Q: How does an antibody grip a site that mixes exposed hydrophobic side chains, charged groups and open backbone? The target is the alkaline proteinase inhibitor of Yersinia ruckeri, and the binder is an Fv with heavy (HC) and light (LC) chains, each numbered sequentially.

Target: SSLVLPKVGDLSGQWQLQLNVSGAKICDIELKNTPITPDLIWHASGDTDCLSQLLGSAPQGWRPTPDGIMLTDETGSAVAFFERAQNGYENTLPDDAGVIVLRRVQE

Starting Fv: VH: QVQLVQSGAEVKKPGASVKVSCKAFGYTFTKYAIHWVRQAPGQGLEWVGWIRPNNGFTNYAQKFQGRVTMTRDTSISTAYMELSRLRSDDTAVYYCARNGDPFDAPGIWGQGTMVTVSS VL: DIQMTQSPSSVSASVGDRVTIACRASESVYKYLNWYQQRPGKAPQLLIYAASNLQSGVPSRFSGSGSGTDFTLTINSLQPEDFATYYCQQGFSSKGTFGGGTKLEIK

A model of the two together, with the target as the first chain:
């Protein structure tokens, strides 16, 4: 039978992305509970210029995973994956280039 | 027409490394993730990982963490998978695959690259 | 890790038959379940994405159903070209996993 994804309601809201280095810009992003594709992909929107610079493209969608949050384009293709960590969600960059942290606004 | 063309078969000794290439045609290379999936002779499919060509972000299966490196060269629309410290049980056909629209699933597949590891 | 179990491991059937292949996930993957066909000596091809959606170019005799943990692939009016191995794959986690495959032999 079809199951509701309760994490969508739990994770929707206002978030911020930031590379974990001193002085890095904070990019605002909203993870919405309105679907792009029912039961599969939900809308994301935010500071397009900031997000594009940080991630290579501005995500237009998102979905939960059991191990984190996937930011996607409008078709559901992965833009960046953020793994659950102690204080939010993290994308660890290769070659010691840093960690991008996805965290709730006013957590 | 959308197509992925892979490099030719490789024969390697245990302990060596192999780097397989996957050249994309007929679409905007940076738009879609590239998955790597392998298949040992007579066995099923095993996901190795993905790379997003736009930003170089990767995600690897736990089994391959520390031995696999996925890279890309966007100027020639080519993705690469390098597997190090090869052992005989790494003998397999290695496929690259692009996501199919509109979902994050490997939908367009390369022809496969046979990698044989034997002493 | 989400374990994917396919049954049966093999099946023999005649042209014109209806064949059903089952796939079970060790935990809910909601609708994030894909089906692939692999003909001998060929790369796999995506048949069904998101449990029930036919990939472009796939004949309408193929259908998929299910959600949560239990999924089926159905082939109506089996054709000689359907001799192949079929795999399910969960795409819910960031590290998707395949089932062990079902080999379909045509009599």
């Amino acid at each position: 039978s079809s199951l509701v994804l309760p994490k969508v309601g739990d994770l929707s809201g206002q978030w911020q992305l930031q590379l974990n280095v001193s002085g890095a810009k904070i990019c605002d992003i909203e993870l919405k509970n309105t679907p792009i594709t029912p039961d599969l992909i939900w809308h994301a929107s935010g500071d397009t210029d900031c997000l594009s610079q940080l991630l290579g493209s501005a995500p237009q969608g998102w979905r939960p995973t059991p191990d984190g949050i996937m930011l996607t384009d409008e078709t559901g293709s992965a833009v960046a994956f953020f793994e659950r960590a102690q204080n939010g969600y993290e994308n660890t960059l290769p070659d010691d280039a840093g960690v991008i942290v996805l965290r709730r606004v006013q957590e | 027409q959308v197509q992925l063309v892979q490099s030719g078969a490789e024969v390697k000794k245990p302990g060596a490394s192999v780097k397989v290439s996957c050249k994309a045609f007929g679409y905007t290379f940076t738009k879609y993730a590239i998955h790597w999936v392998r298949q040992a002779p007579g066995q099923g499919l095993e996901w190795v990982g993905w790379i997003r060509p736009n930003n170089g972000f990767t995600n690897y299966a736990q089994k391959f963490q520390g031995r696999v490196t996925m890279t890309r060269d966007t100027s020639i629309s080519t993705a690469y998978m390098e597997l190090s410290r090869l052992r005989s049980d790494d003998t397999a056909v290695y496929y690259c695959a692009r996501n199919g629209d509109p979902f994050d699933a490997p939908g367009i597949w390369g022809q496969g690259t046979m990698v044989t590891v034997s002493s | 890790d989400i374990q994917m179990t396919q049954s049966p491991s093999s099946v023999s059937a005649s042209v014109g038959d209806r064949v059903t292949i089952a796939c079970r996930a060790s935990e809910s993957v909601y609708k994030y379940l894909n089906w692939y066909q692999q003909r001998p000596g060929k790369a796999p091809q995506l048949l069904i994405y998101a449990a029930s959606n036919l990939q472009s170019g796939v004949p309408s005799r193929f259908s998929g159903s299910g959600s949560g943990t239990d999924f089926t692939l159905t082939i109506n009016s089996l054709q000689p070209e359907d001799f192949a191995t079929y795999y399910c794959q969960q795409g819910f986690s960031s590290k998707g996993t395949f089932g062990g495959g079902t080999k379909l032999e045509i009599k």

A: It has to cover nonpolar surface while finding partners for the polar groups it buries. Every structure here, and every gain, loss or tie, is a computational estimate rather than a measurement.

Q: Is HC R52N+N99G with LC G91T predicted to bind more strongly than the starting design?

A: No, predicted binding weakens. HC Arg52 rests against target Ala78 and Val79; asparagine hydrogen-bonds to their backbone but gives up that packing. HC Gly99 loses the hydrogen bond to target Ser77, while LC Thr91 keeps the backbone bond to target Arg63. No single substitution can take the blame.

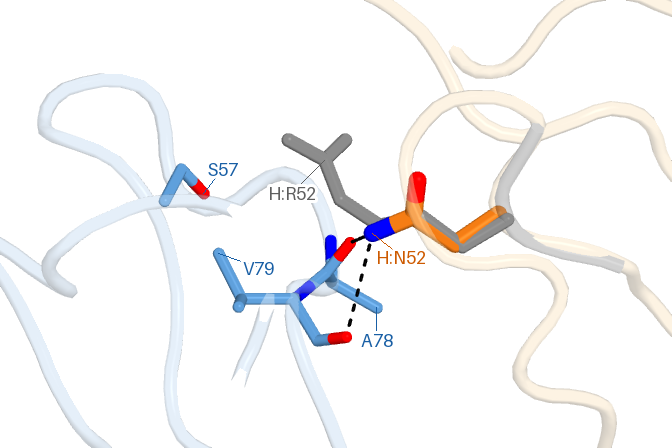
HC R52N, with the old side chain gray, the new one orange, and target Ser57, Ala78 and Val79 blue. Each close-up shows one of several predicted models, with close polar atoms joined by dashes; some don't hold up in repeat predictions, and the text doesn't count them.

Q: Tell me what HC R52N with LC Y30V+S94K does to affinity.

A: It lowers predicted affinity sharply. No reliable pose emerges, so the new contacts are unknown. Besides the HC Arg52 contacts, this step puts at risk LC Tyr30's cover of target Leu3, Val4 and Leu5, and LC Ser94's hydrogen bond to target Asp67.

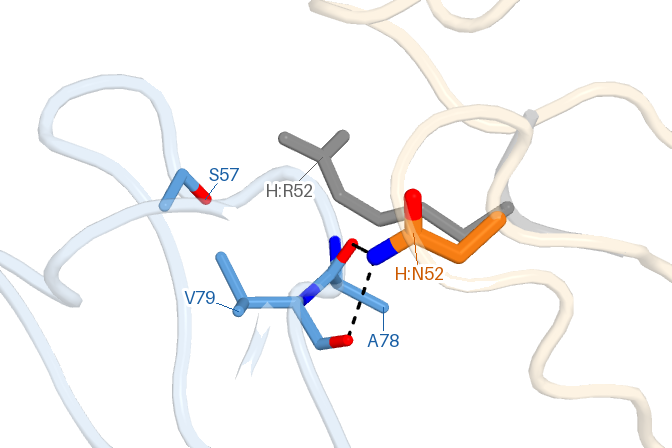
HC R52N with target Ser57, Ala78 and Val79.

Q: Before I put LC Y30I+Y32W+S93W on the order sheet, does it hurt binding?

A: Yes, modelled binding suffers badly. LC Ile30 only grazes target Leu5. LC Trp32 still lies against target Leu40 and Arg63 but lacks tyrosine's hydrogen bond to the Leu40 backbone. LC Trp93 extends serine's contact with target Pro66 to Leu3 and Asp67, apparently without compensating.

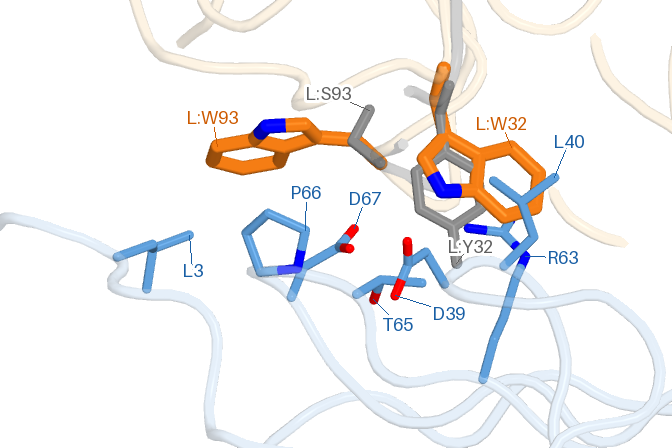
LC Y32W+S93W with target Leu3, Leu40, Arg63, Pro66 and Asp67.

Q: Does HC R52N alone bring stronger binding?

A: No, computed binding weakens. Arginine packs against target Ala78 and Val79 and bonds to the Ala78 backbone; asparagine offers just a bond to the Val79 backbone. Nearby, HC Trp50 also loses target Ala78. In this background, the shorter side chain probably leaves that patch less covered.

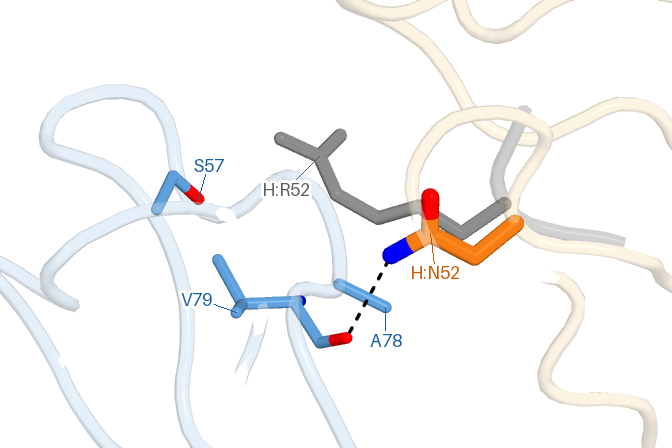
HC R52N beside target Ser57, Ala78 and Val79.

Q: What does HC R52V+D104N with LC F92P do to affinity?

A: It leaves predicted affinity about unchanged, so the start remains the running best. HC Val52 loses the hydrogen bond but still packs against target Ala78 and Val79, suggesting nonpolar contact is useful there. HC Asn104 keeps target Ser77 and drops Gly76. LC Pro92 gives up phenylalanine's contacts with target Leu5, Thr65 and Pro66 but retains the backbone bond to Arg63.

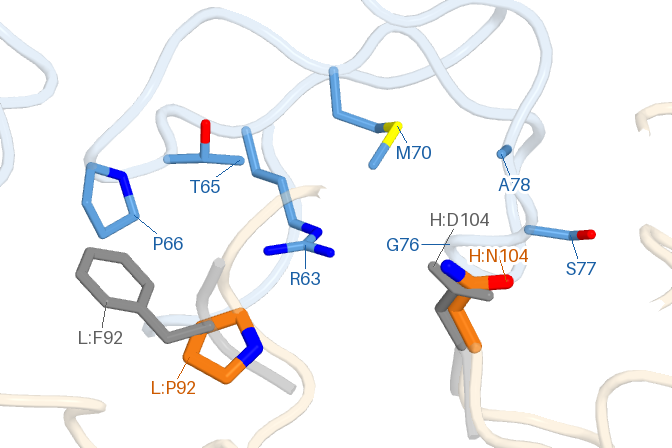
LC F92P and HC D104N with target Arg63, Thr65, Pro66, Gly76 and Ser77.

Q: Before I order LC Y32F, does it hurt binding?

A: Yes, predicted binding falls steeply. The ring still meets target Leu5, Leu40 and Arg63, but without the hydroxyl, the hydrogen bond to the Leu40 backbone disappears. That bond is the likeliest explanation, though LC Tyr30 also slips off target Leu3 and Val4.

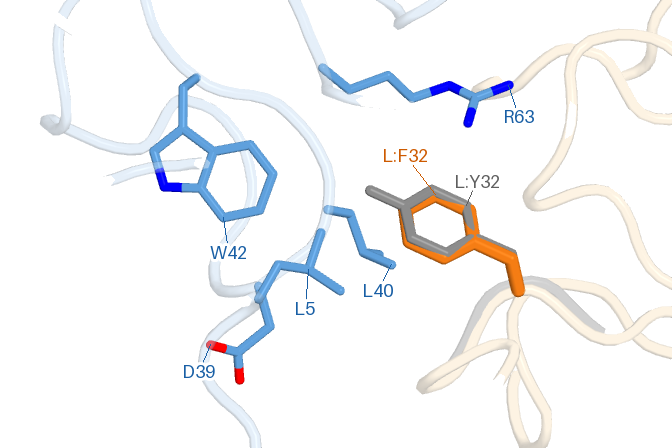
LC Y32F with target Leu5, Leu40 and Arg63.

Q: Does HC R52W with LC Y32R+G91P bind more strongly than the running best?

A: No, it is predicted to bind far more weakly. The original residues hydrogen-bond to target Ala78, Leu40 and Arg63, respectively. The variant has no trustworthy pose, so contacts cannot show which replacement does the damage.

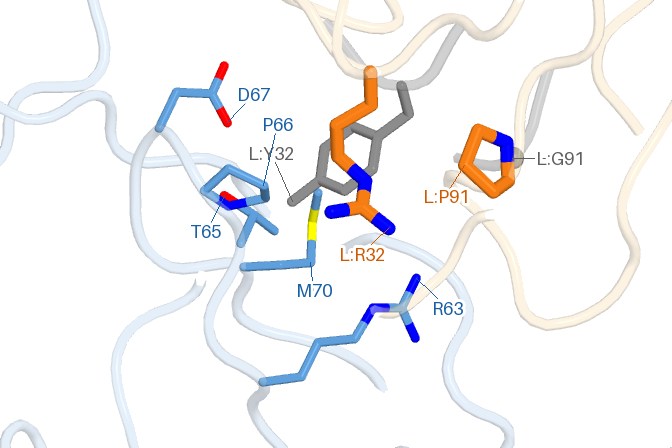
LC Y32R+G91P, with the old binder overlaid on the new pose, near target Arg63, Pro66 and Asp67.

Q: Tell me what LC Y30E does to affinity.

A: Computed affinity stays about level. Tyrosine covers target Leu3, Val4 and Leu5, whereas glutamate makes no lasting contact. That packing seems dispensable, although new contacts elsewhere, including a salt bridge from HC Lys31 to target Glu74, may offset its loss.

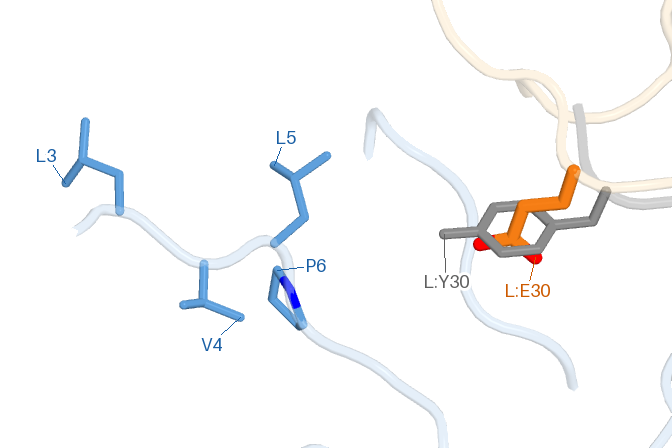
LC Y30E with target Leu3, Val4, Leu5 and Pro6.

Q: Would ordering LC G96Y cost me any binding?

A: No, it is predicted to help, and it joins the running best. Neither glycine nor tyrosine here touches the target steadily, and HC Trp50 loses target Phe81, so the contacts do not explain the gain. Replacing a flexible glycine might steady the loop.

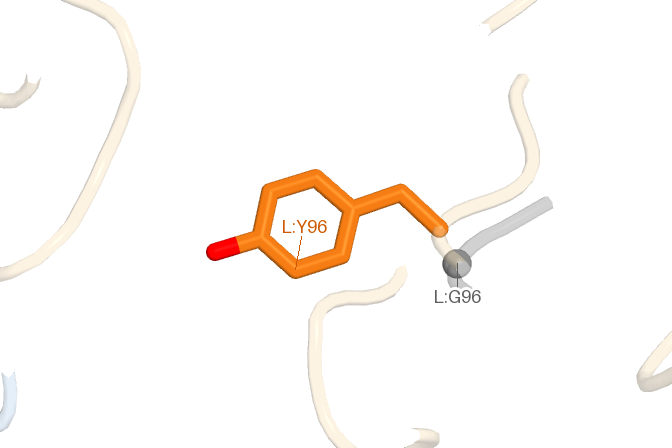
LC G96Y, with no target residue close enough to draw.

Q: Does HC N99Q with LC K31L+Y32Q strengthen binding over that running best?

A: No; modelled binding roughly matches it, and these are not kept. HC Gln99 hydrogen-bonds to target Thr75 instead of Ser77, and LC Leu31 meets target Asp39 where lysine meets Leu3. LC Gln32 still touches target Leu40 but trades the bond to its backbone for one to Arg63. That replacement bond may be why glutamine is tolerated in this combination while phenylalanine alone is costly.

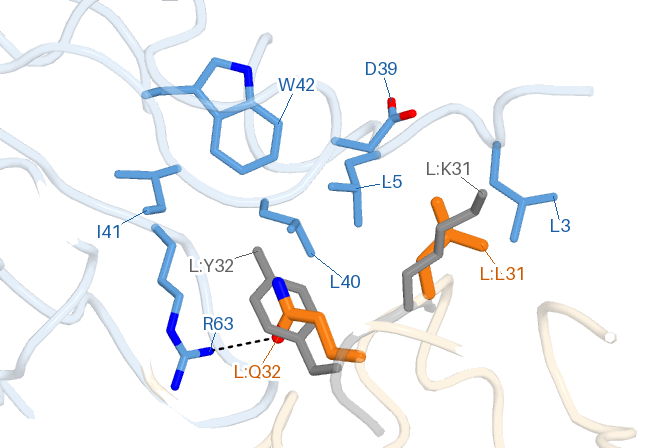
LC K31L+Y32Q with target Leu3, Asp39, Leu40 and Arg63.

Q: What does HC R52N+P102Y with LC K31L do to affinity?

A: It raises predicted affinity, and all three carry forward. HC Asn52 keeps the bond to the target Ala78 backbone without arginine's packing. HC Tyr102, like proline, only brushes target Thr75. LC Leu31 holds target Leu3 and adds Asp39. Elsewhere, HC Trp50 gains target Met70 and HC Phe57 gains target Ile100. Since HC R52N alone weakens the starting design in the predictions, context seems to matter.

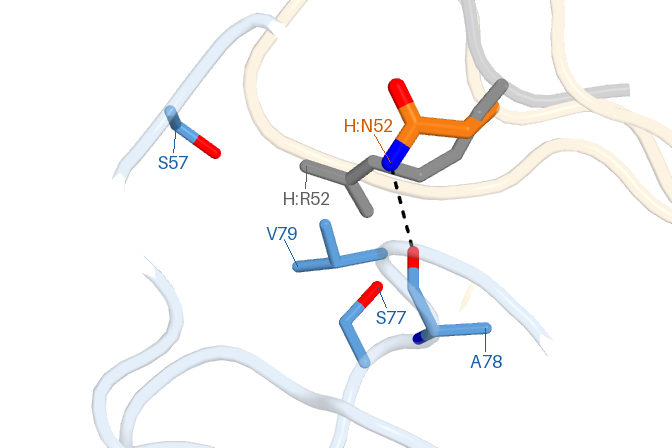
HC R52N with target Ser57, Ser77, Ala78 and Val79.

Q: Before I put the reversal LC L31K on the order sheet, does it hurt?

A: No, it is essentially neutral in the predictions, and the running best keeps leucine. Lysine swaps packing against target Leu3 and Asp39 for a salt bridge to Asp39. Either chemistry appears acceptable, so the previous gain probably comes from the HC pair.

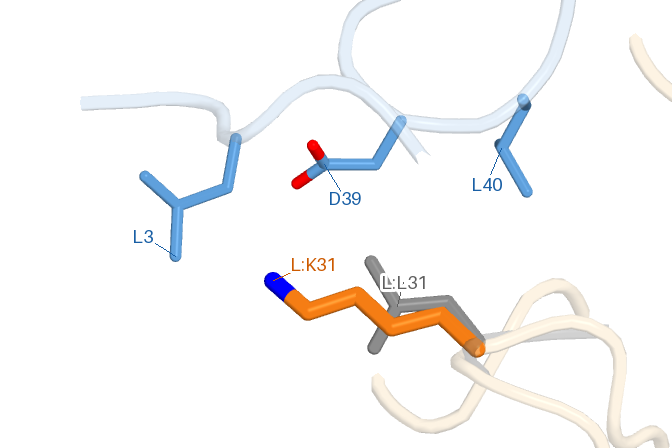
LC L31K with target Leu3, Asp39 and Leu40.

Q: Does HC G100S with LC L31K+G91L bring stronger binding?

A: No; expected binding is similar, and the running best stands. HC Ser100, like glycine, has no stable target contact. LC Lys31 touches target Ser2 instead of Leu3 and Asp39. LC Leu91 preserves the bond to target Arg63, which uses the binder's backbone.

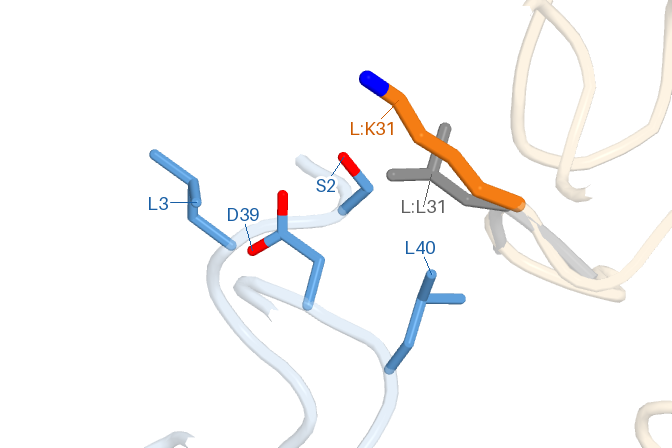
LC L31K with target Ser2, Leu3, Asp39 and Leu40.

Q: Tell me what HC D101E does to affinity.

A: It leaves computed affinity much the same and is not kept. Both acids merely skim target Thr75, so the extra methylene apparently finds little to hold.

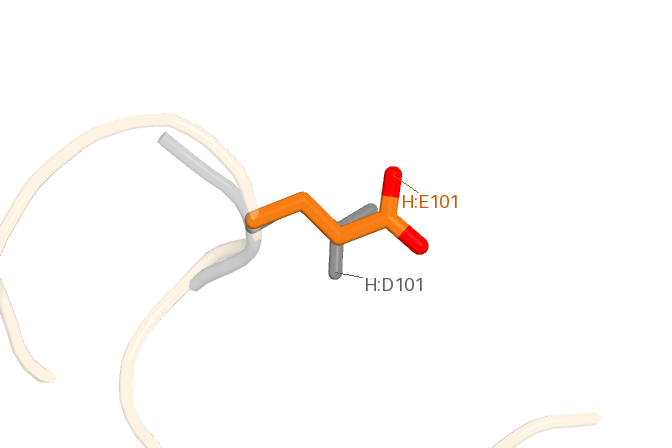
HC D101E, with no target residue near enough to show.

Q: And if I order HC A33N with LC L31K+G91L, does binding suffer?

A: No, predicted binding improves, making this the running best. HC Ala33 bonds to target Ser77 through its own backbone; asparagine instead bonds to the backbone of target Ala78, against which HC Asp104 now packs. LC Lys31 only grazes target Leu3 and Leu40, losing leucine's packing, and LC Leu91 keeps its bond to target Arg63. The same LC pair is neutral alongside HC G100S, which points to HC Asn33, though it is never tried alone.

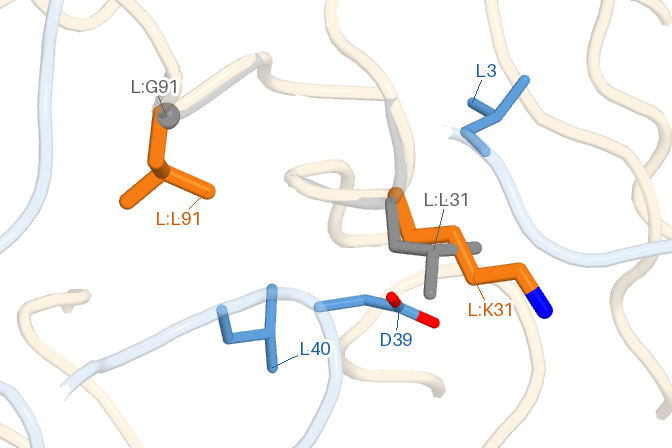
LC L31K+G91L with target Leu3, Asp39 and Leu40.

Q: Which design is best overall?

A: That one, with HC A33N+R52N+P102Y and LC G91L+G96Y. It is predicted to bind far better than the start, and its interface is modelled with confidence.

Final Fv: VH: QVQLVQSGAEVKKPGASVKVSCKAFGYTFTKYNIHWVRQAPGQGLEWVGWINPNNGFTNYAQKFQGRVTMTRDTSISTAYMELSRLRSDDTAVYYCARNGDYFDAPGIWGQGTMVTVSS VL: DIQMTQSPSSVSASVGDRVTIACRASESVYKYLNWYQQRPGKAPQLLIYAASNLQSGVPSRFSGSGSGTDFTLTINSLQPEDFATYYCQQLFSSKYTFGGGTKLEIK

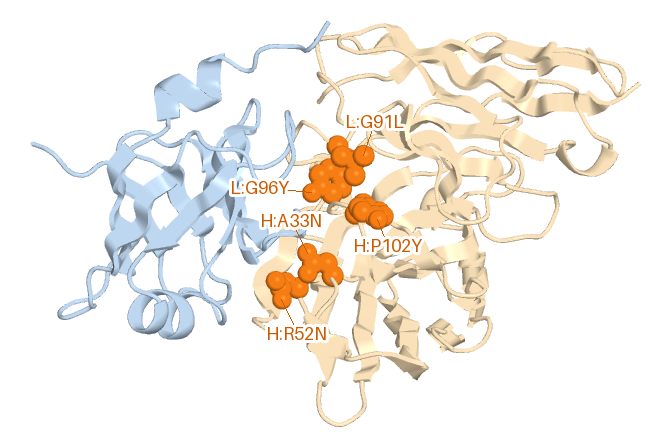
The final complex, target pale blue and binder pale orange, with side chains that differ from the start as orange spheres.

Q: So what does this target want from a binder?

A: The predictions favor hydrogen bonds to its exposed backbone, flanked by aromatic packing. In the best design, HC Asn33, Asn52 and Asp104 converge on the backbone of target Ala78, HC Asn54 and Asn55 bond to that of target Gly56, Leu55 and Val79, and HC Asn99 holds target Ser77. HC Trp50 covers target Ala78, and HC Phe57 covers the patch around target Leu55, Leu93 and Ile100, although neither ring is varied.

On the other chain, they favor tyrosine at LC 32, which both packs and hydrogen-bonds at target Leu40, and tyrosine at LC 96, which probably acts indirectly. The backbone of LC 91 and 92 holds target Arg63, and LC Ser94 bonds to target Asp67. LC 31 accepts lysine or leucine, LC 30 tolerates glutamate, and HC 101 takes either acid.

They disfavor leaving LC 32 without a hydrogen bond, and shortening HC Arg52 to asparagine with no other change.